# Designing a minibinder against a Rhodanobacter four-helix bundle

How do you grip a surface where small, greasy side chains lie among acids? Covering nonpolar groups is favorable, but covering a carboxylate is costly unless it gains a partner. This is the problem posed by our site on a PA2169 family four-helix-bundle protein from Rhodanobacter.

Target: MTTILAGTICNPLIRRGIDLCRLYRRAASAVNEPGLRAVLEEDAQTLAAVIADVQHEVEQAGGEPRTRGSWRAALRWRLFETMAHAGTRRDSTWIRELAQDEAALLRAFERAIAGLPEAFAKGLRRQLPRLRGIHLDMHELASHARS

Starting binder, 66 residues: MSRSERFFLESLDELERSPSPRTREAARAVRAYYEEKGAEGVQSFKILLRYYRRNPEKLEELAARL

Here is the predicted structure of the unmutated complex.
């Protein structure tokens, strides 16, 4: 029971986290503002740590943690990257996309927590401060970029 | 001067009083960049100072890229 629940609920979160972490890393290599690159690298590292901890939780529950992202996300991201480099406001375009995807992941974690038995929800809940920290970073960056 | 900009400059003031020479040098480099480029990028640097205030090596790496 717990093994099936761990894989069914957590592996989609792990997949989305892997995809998003790759997006942060590509954005960090693409943005021009020096401080922005470092912020995105810090957020990518934090997200990678969250993913690793959720993978560990799945393993501890006897499940098989997902270790790879999706090719569809990789394709969508390549198309987005091409469009972003063609535009005149590269950094703000990247920030907007990252903020959107990060918020969606945070909401997915919150929904998963609400739907799980307490023993497993507790492990995911421990990740919320980290995800909310990334969310604060993106909110601050997105608010400034809009002006 | 914006509230965010004031907070950023106060953070730099604190770092320039650090007992670590590496931290002080890095903070001065960030301030020099801000004085040259203006308020653009203040939010990203404010975030980084929050992360790195107790990590002279990371602050130094940031400063070297300016």
């Amino acid at each position: 029971m717990t093994t099936i629940l761990a894989g069914t609920i957590c592996n989609p979160l792990i997949r989305r986290g892997i995809d998003l972490c790759r997006l942060y890393r590509r954005a960090a290599s693409a943005v021009n503002e020096p401080g922005l690159r470092a912020v995105l690298e810090e957020d990518a590292q934090t997200l990678a740590a969250v993913i690793a901890d959720v993978q560990h939780e799945v393993e501890q529950a006897g499940g098989e943690p997902r270790t790879r992202g999706s090719w569809r996300a990789a394709l969508r991201w390549r198309l987005f990257e091409t469009m972003a480099h063609a535009g005149t406001r590269r950094d703000s375009t990247w920030i907007r996309e990252l903020a959107q995807d990060e918020a969606a992941l945070l909401r997915a974690f919150e929904r998963a927590i609400a739907g799980l038995p307490e023993a497993f929800a507790k492990g995911l809940r421990r990740q919320l401060p980290r995800l909310r920290g990334i969310h604060l970073d993106m909110h601050e960056l997105a608010s400034h970029a809009r002006s | 001067m914006s509230r965010s900009e004031r907070f950023f400059l106060e953070s730099l003031d604190e770092l320039e009083r650090s007992p670590s020479p590496r931290t002080r040098e890095a903070a001065r480099a960030v301030r020099a960049y801000y004085e040259e480029k203006g308020a653009e990028g203040v939010q990203s640097f404010k975030i980084l100072l929050r992360y790195y205030r107790r990590n002279p090596e990371k602050l130094e790496e940031l400063a070297a890229r300016l």

Every structure and binding outcome here is a computed estimate, not a measurement. Each step edits the parent, the best design so far. The starting binder docks mainly through its third helix.

## Step 1

Problem: Do A39V, K46E and L48F make a better binder?

Solution: No, a far poorer one is predicted, with no reliable pose. In the parent, Leu48 rests on the target's Gly35, Ala38 and Val39, where phenylalanine may be too bulky. Glu46 would also bring negative charge near the target's Glu140, while position 39 only grazes its His144.

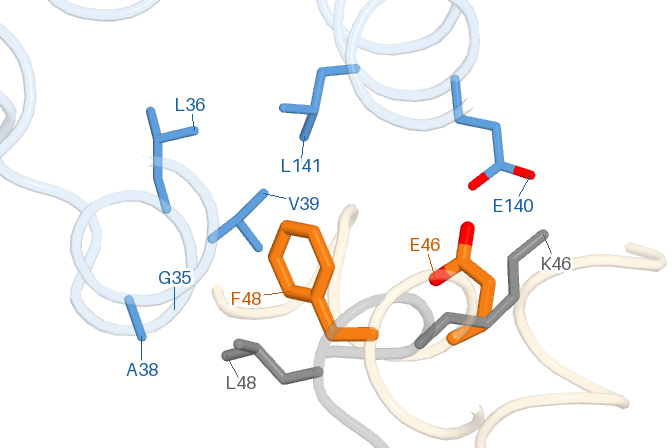
L48F and K46E overlaid on the parent's pose near target Gly35, Ala38, Val39 and Glu140, with old side chains gray, new ones orange and target residues blue. Only one of the repeated predictions is pictured each time, with dashes for its possible hydrogen bonds; the discussion ignores those that don't recur across predictions.

## Step 2

Problem: Do Q43T, Y52R and L66V weaken the interaction?

Solution: Yes, greatly, in the prediction, and the docking becomes uncertain. The parent's Gln43 lies against target His144, and its Tyr52 hydrogen-bonds to target Glu42; Leu66 has no steady partner. Arginine might seem a match for that acid, but it gives up the ring's flat packing surface.

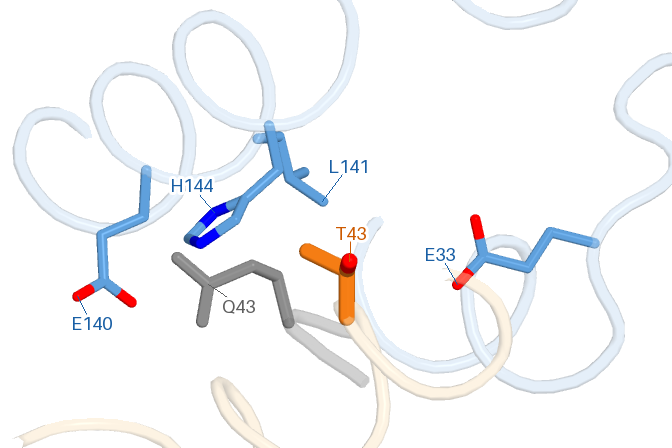
Q43T beside target Glu33, Glu140, Leu141 and His144.

## Step 3

Problem: Weaker or stronger: the binder with I47V, Y51F and Y52K?

Solution: Much weaker, as modelled, with no dependable pose. Valine shortens Ile47, which sits against the target's Val39, Asp137 and Leu141. Phenylalanine removes the hydroxyl that Tyr51 offers to target Asp43 and Asp137, and lysine replaces the Tyr52 ring. Any of these could contribute.

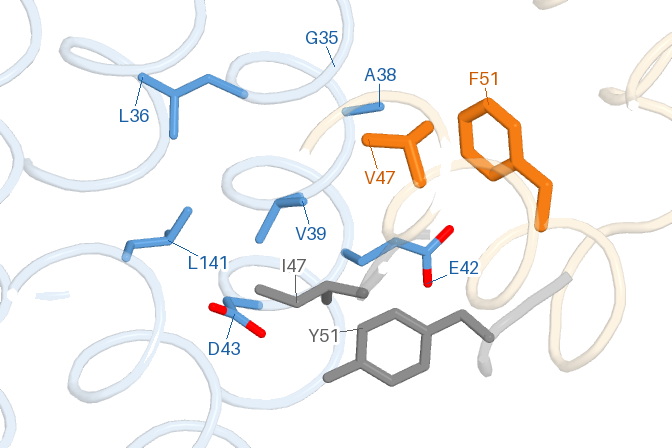
Y51F and I47V overlaid on the parent's pose, near target Val39, Glu42, Asp43 and Leu141.

## Step 4

Problem: With S44A and Y51K, does the design bind better or worse?

Solution: Better; predicted binding improves, and this becomes the parent. Ala44 gives up serine's hydrogen bond to target Glu33 but nestles against Gly35 and Leu36. Lys51 trades tyrosine's hydrogen bonds for a salt bridge to target Asp137. A methyl on the nonpolar patch and a cation among acids both make sense, though their effects cannot be separated.

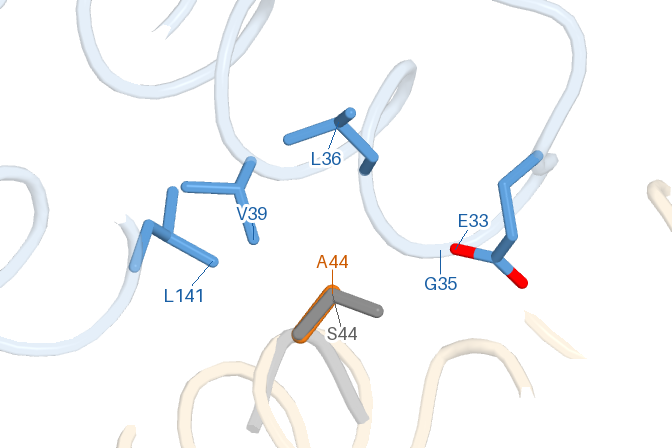
S44A near target Glu33, Gly35 and Leu36.

## Step 5

Problem: Should the R50S, R65K and L66V variant bind worse than the parent?

Solution: Yes, it is expected to bind worse. Ser50 loses arginine's salt bridges to target Asp137 and Glu140. Lys65 keeps its charge yet lets go of target Glu41 and Ala38, and Val66 leaves target Pro34. Shorter reach is a plausible cause, and a new bridge from Lys51 to target Asp43 does not compensate.

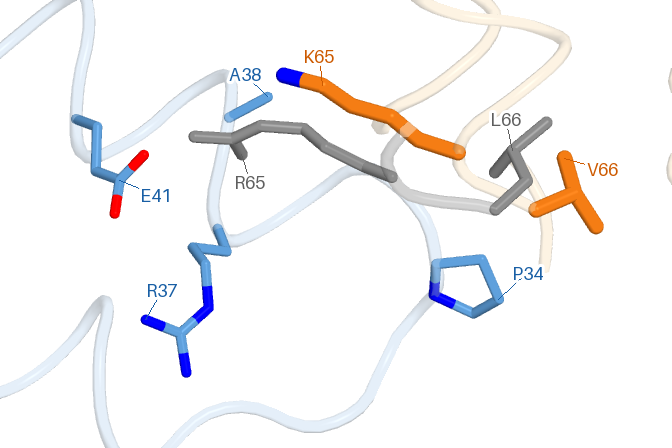
R65K and L66V near target Pro34, Ala38 and Glu41.

## Step 6

Problem: Do A44I, K51Y and R65F affect binding?

Solution: They seem to: predicted binding weakens sharply, leaving no trustworthy pose. Isoleucine may crowd the spot where Ala44 meets target Gly35 and Leu36. The other edits remove the charges that pair with target Asp137 and Glu41.

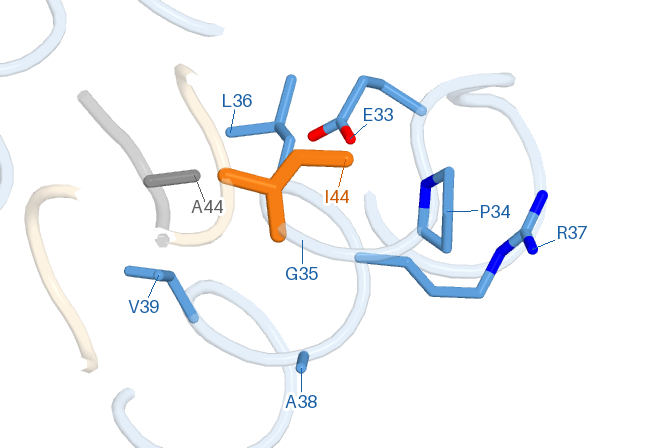
A44I overlaid on the parent's pose, near target Gly35, Leu36 and Val39.

## Step 7

Problem: Is the binder with F45A and R50P better than the parent?

Solution: No, it is predicted to be far poorer. Ala45 no longer covers target Gly35, and Pro50 abandons target Asp137 and Glu140. The binder's Tyr33 also leaves target Pro34. Proline can strain a helix, but the missing ring may matter as much or more.

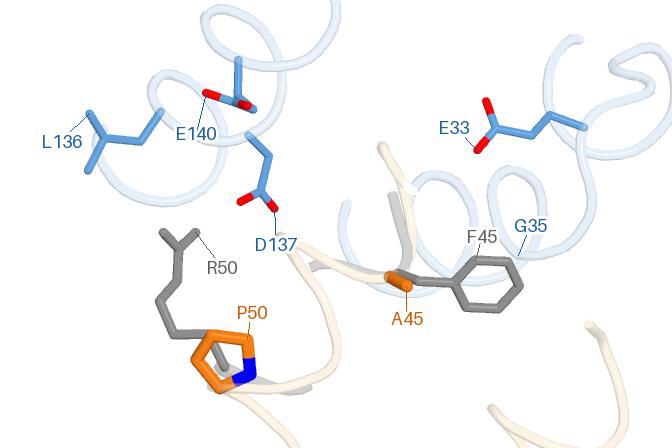
R50P and F45A with target Gly35, Asp137 and Glu140.

## Step 8

Problem: Do L48N, Y52I and L62I loosen the binder's hold?

Solution: Yes, severely, according to the prediction, which finds no convincing pose. Asparagine puts a polar amide where Leu48 covers the target's nonpolar Ala38 and Val39. Isoleucine cannot make Tyr52's hydrogen bond to target Glu42. Leu62 only brushes the target, so it seems a less likely cause.

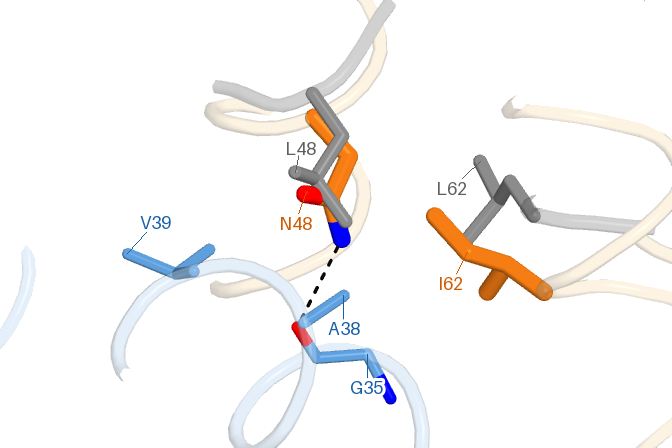
L48N and L62I beside target Gly35, Ala38 and Val39.

## Step 9

Problem: Stronger or weaker with I47R, R50P and L66Y?

Solution: Neither; predicted binding is about the same, and the parent stays. The pose shifts: Arg47 leaves isoleucine's seat on target Val39 and Leu141, and Pro50 makes no steady contact. Tyr66, however, spreads over target Glu33, Pro34 and Gly35, and the backbone of binder residues 43 to 45 hydrogen-bonds to that glutamate. These gains may offset the losses.

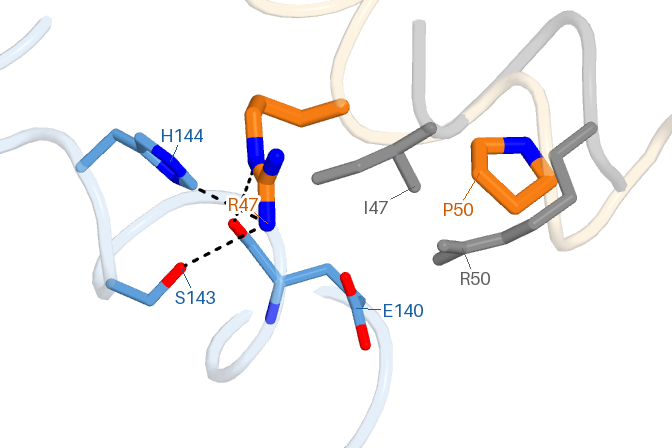
I47R and R50P near target Glu140, Ser143 and His144, with the old binder overlaid on the new pose.

## Step 10

Problem: Do E36A, G41H and R65Y leave binding better or worse?

Solution: Better, by prediction, and all three carry forward. Tyr65 gives up arginine's salt bridge to target Glu41 but lies across Gly35 and Ala38, a shallow surface suited to a ring. His41, like the glycine before it, only grazes target Glu33. Ala36 makes no steady contact, though removing an acid may help near an acidic site.

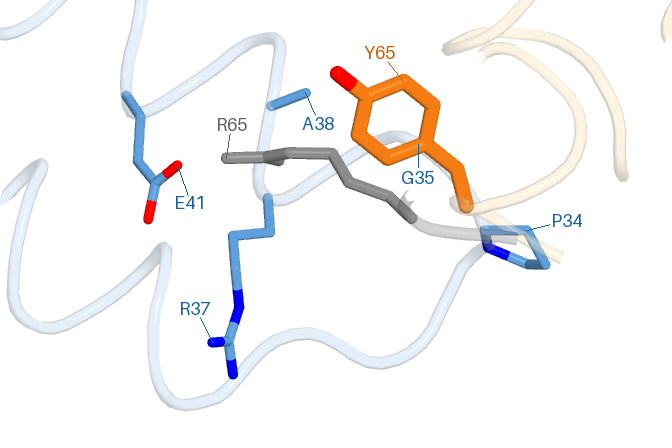
R65Y beside target Gly35, Ala38 and Glu41.

## Step 11

Problem: Should we expect worse binding with S4K and Q43I?

Solution: Yes, far worse than the parent's, as computed. Ile43 still touches target His144 but loses Gln43's hydrogen bonds to it and to target Glu33. Lys4, in the first helix, just reaches target Ser143, while Tyr33 and Tyr65 lose packing on the target's Pro34 and Gly35, respectively. Neither edit can be blamed alone.

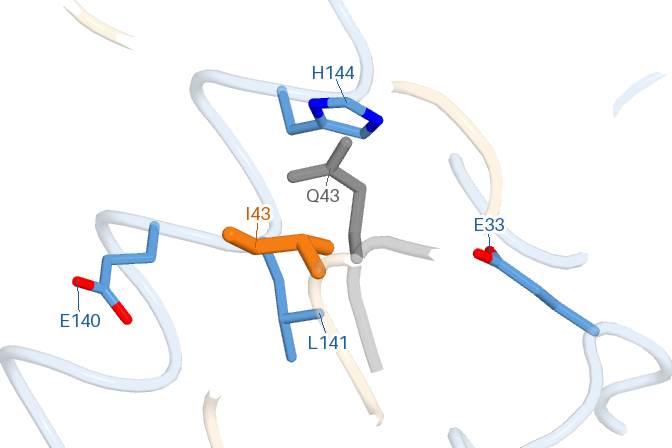
Q43I near target Glu33, Glu140, Leu141 and His144.

## Step 12

Problem: Do V42N, I47R and R50T change how well the binder binds?

Solution: Apparently: modelled binding falls steeply. The pose shifts, and Arg47 takes over the salt bridges to target Asp137 and Glu140 that Thr50 cannot make. It gives up isoleucine's packing on target Val39 and Leu141, and Asn42 makes only glancing contacts. Charge pairing alone seems not to replace that nonpolar fit.

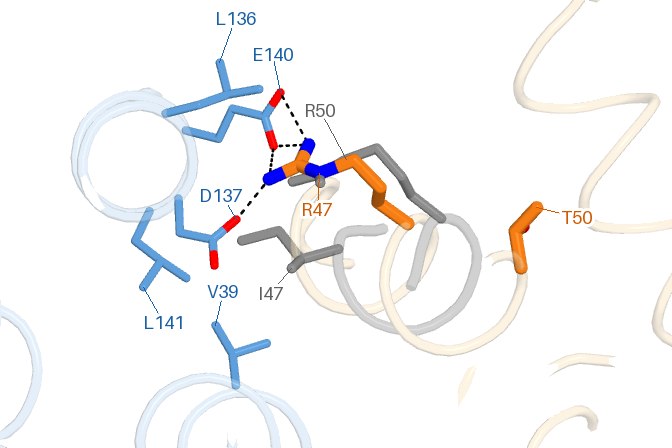
I47R and R50T among target Val39, Leu136, Asp137, Glu140 and Leu141.

## Step 13

Problem: Do Q43I, Y52F and N55E give a better binder?

Solution: Yes, a better one is predicted, and it becomes the parent. Ile43 trades hydrogen bonds for packing on target Glu140, Leu141 and His144, while the binder's Tyr33 and His41 now hydrogen-bond to target Glu33. Phe52 rests on target Glu42 without needing a hydroxyl; Glu55, in a loop, has no steady partner. Q43I also appears in step 11, so its value may depend on the accompanying edits.

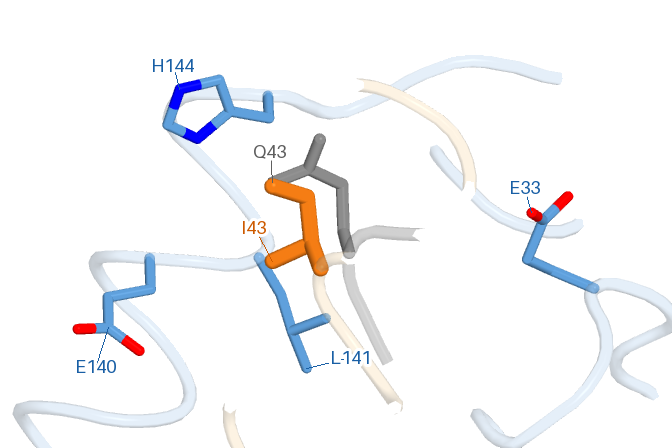
Q43I with target Glu33, Glu140, Leu141 and His144.

## Step 14

Problem: Do K46M, L59V and A64G weaken the interaction?

Solution: No, the modelled interaction is essentially unaffected, and the parent stays. None of these positions steadily touches the target, before or after. Tyr65 loses a backbone hydrogen bond to target Gly35 at no evident cost.

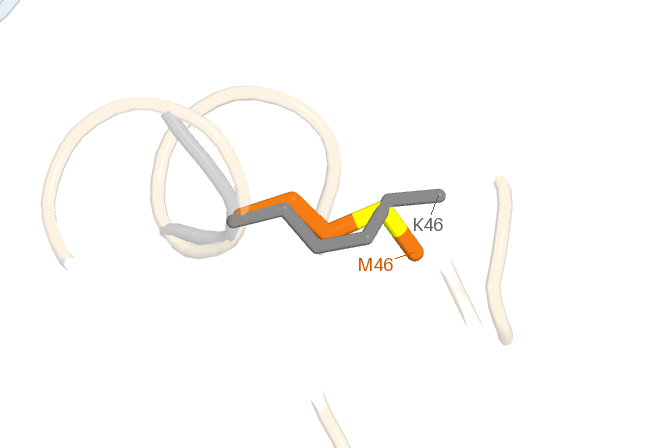
K46M, with no target residue close enough to draw.

## Step 15

Problem: Weaker or stronger with just K46M and A64G?

Solution: Neither, by prediction, so the parent is kept. Both positions again stay clear of the target. Comparison with step 14 suggests that L59V, in the fourth helix, also matters little.

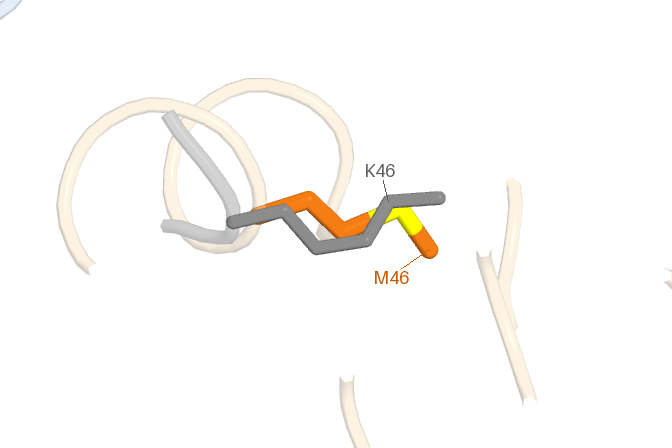
K46M, with no target residue within drawing range.

## Step 16

Problem: Does the E40P, A44Y and I47L variant bind better or worse?

Solution: Worse; predicted binding drops heavily, and no pose is credible. Tyrosine probably overfills Ala44's space against target Gly35 and Leu36, echoing step 6. Leucine reshapes Ile47's fit on target Val39 and Leu141, and proline replaces a glutamate that merely skims target Arg146.

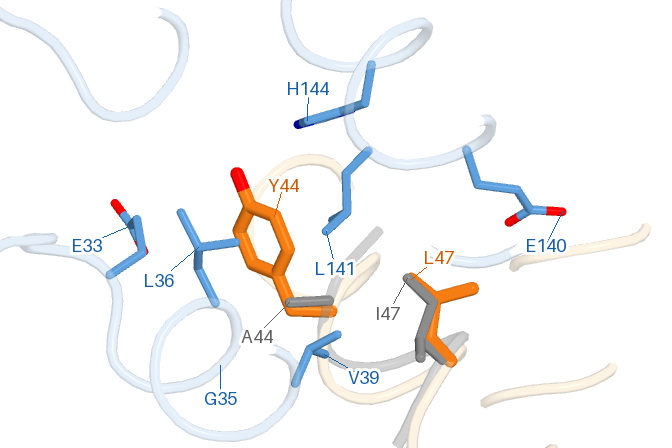
A44Y and I47L overlaid on the parent's pose, near target Gly35, Leu36, Val39 and Leu141.

## Step 17

Problem: Should L15A and V42S make the design bind worse?

Solution: Yes, much worse binding is expected, although neither original residue steadily touches the target. Ser42 gains a hydrogen bond to target Glu33, but Tyr33 and His41 lose theirs, and Tyr33 leaves target Pro34. Shrinking two nonpolar side chains may unsettle the binder's own core.

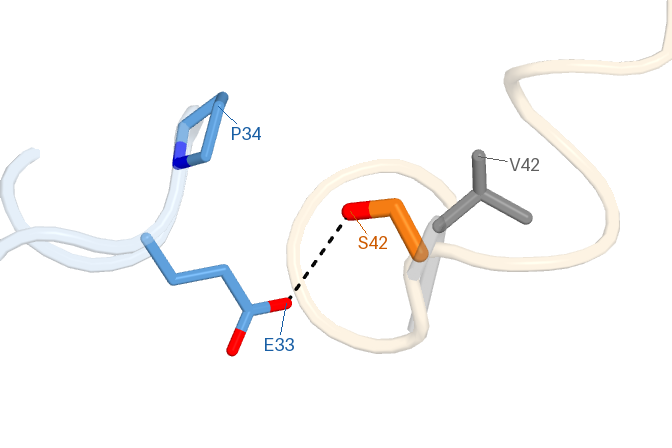
V42S beside target Glu33 and Pro34.

## What this target wants

The best design comes from step 13 and is predicted to bind far better than the start, with a confidently modelled interface. It carries E36A, G41H, Q43I, S44A, Y51K, Y52F, N55E and R65Y.

Final binder: MSRSERFFLESLDELERSPSPRTREAARAVRAYYEAKGAEHVIAFKILLRKFRREPEKLEELAAYL

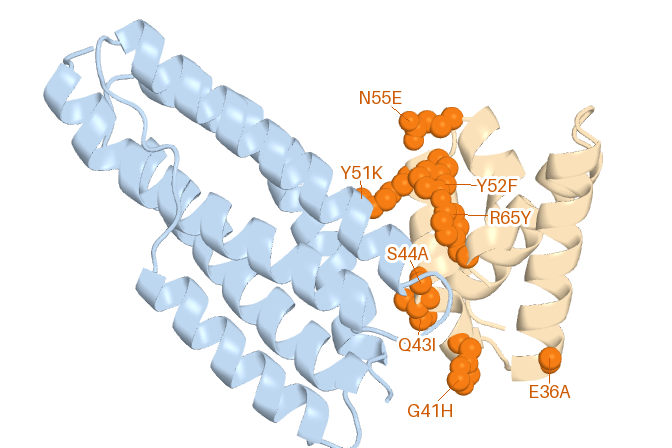
The final complex, target pale blue and binder pale orange, with side chains that differ from the start as orange spheres.

The predictions favor a nonpolar center on the binder's third helix: small Ala44 against target Gly35 and Leu36, Ile47 on target Val39 and Leu141, and Leu48 on target Ala38 and Val39. Ile43 can extend this toward target His144. Rings suit the margins, with Phe45 over target Pro34 and Gly35, Phe52 on target Glu42, and Tyr65 on target Ala38.

They also favor partners for the target's acids: Arg50 for Asp137 and Glu140, Lys51 for Asp43 and Asp137, Lys58 for Glu42, and Tyr33 and His41 for Glu33.

Because the edits come in groups, the warnings are inferences. The predictions argue against bulk at binder position 44, replacing Leu48, removing the rings at 45 and 52, and trimming Leu15 and Val42 together. Replacing Ile47 or Arg50 never accompanies a predicted gain, and breaks even only in a shifted pose with new contacts elsewhere.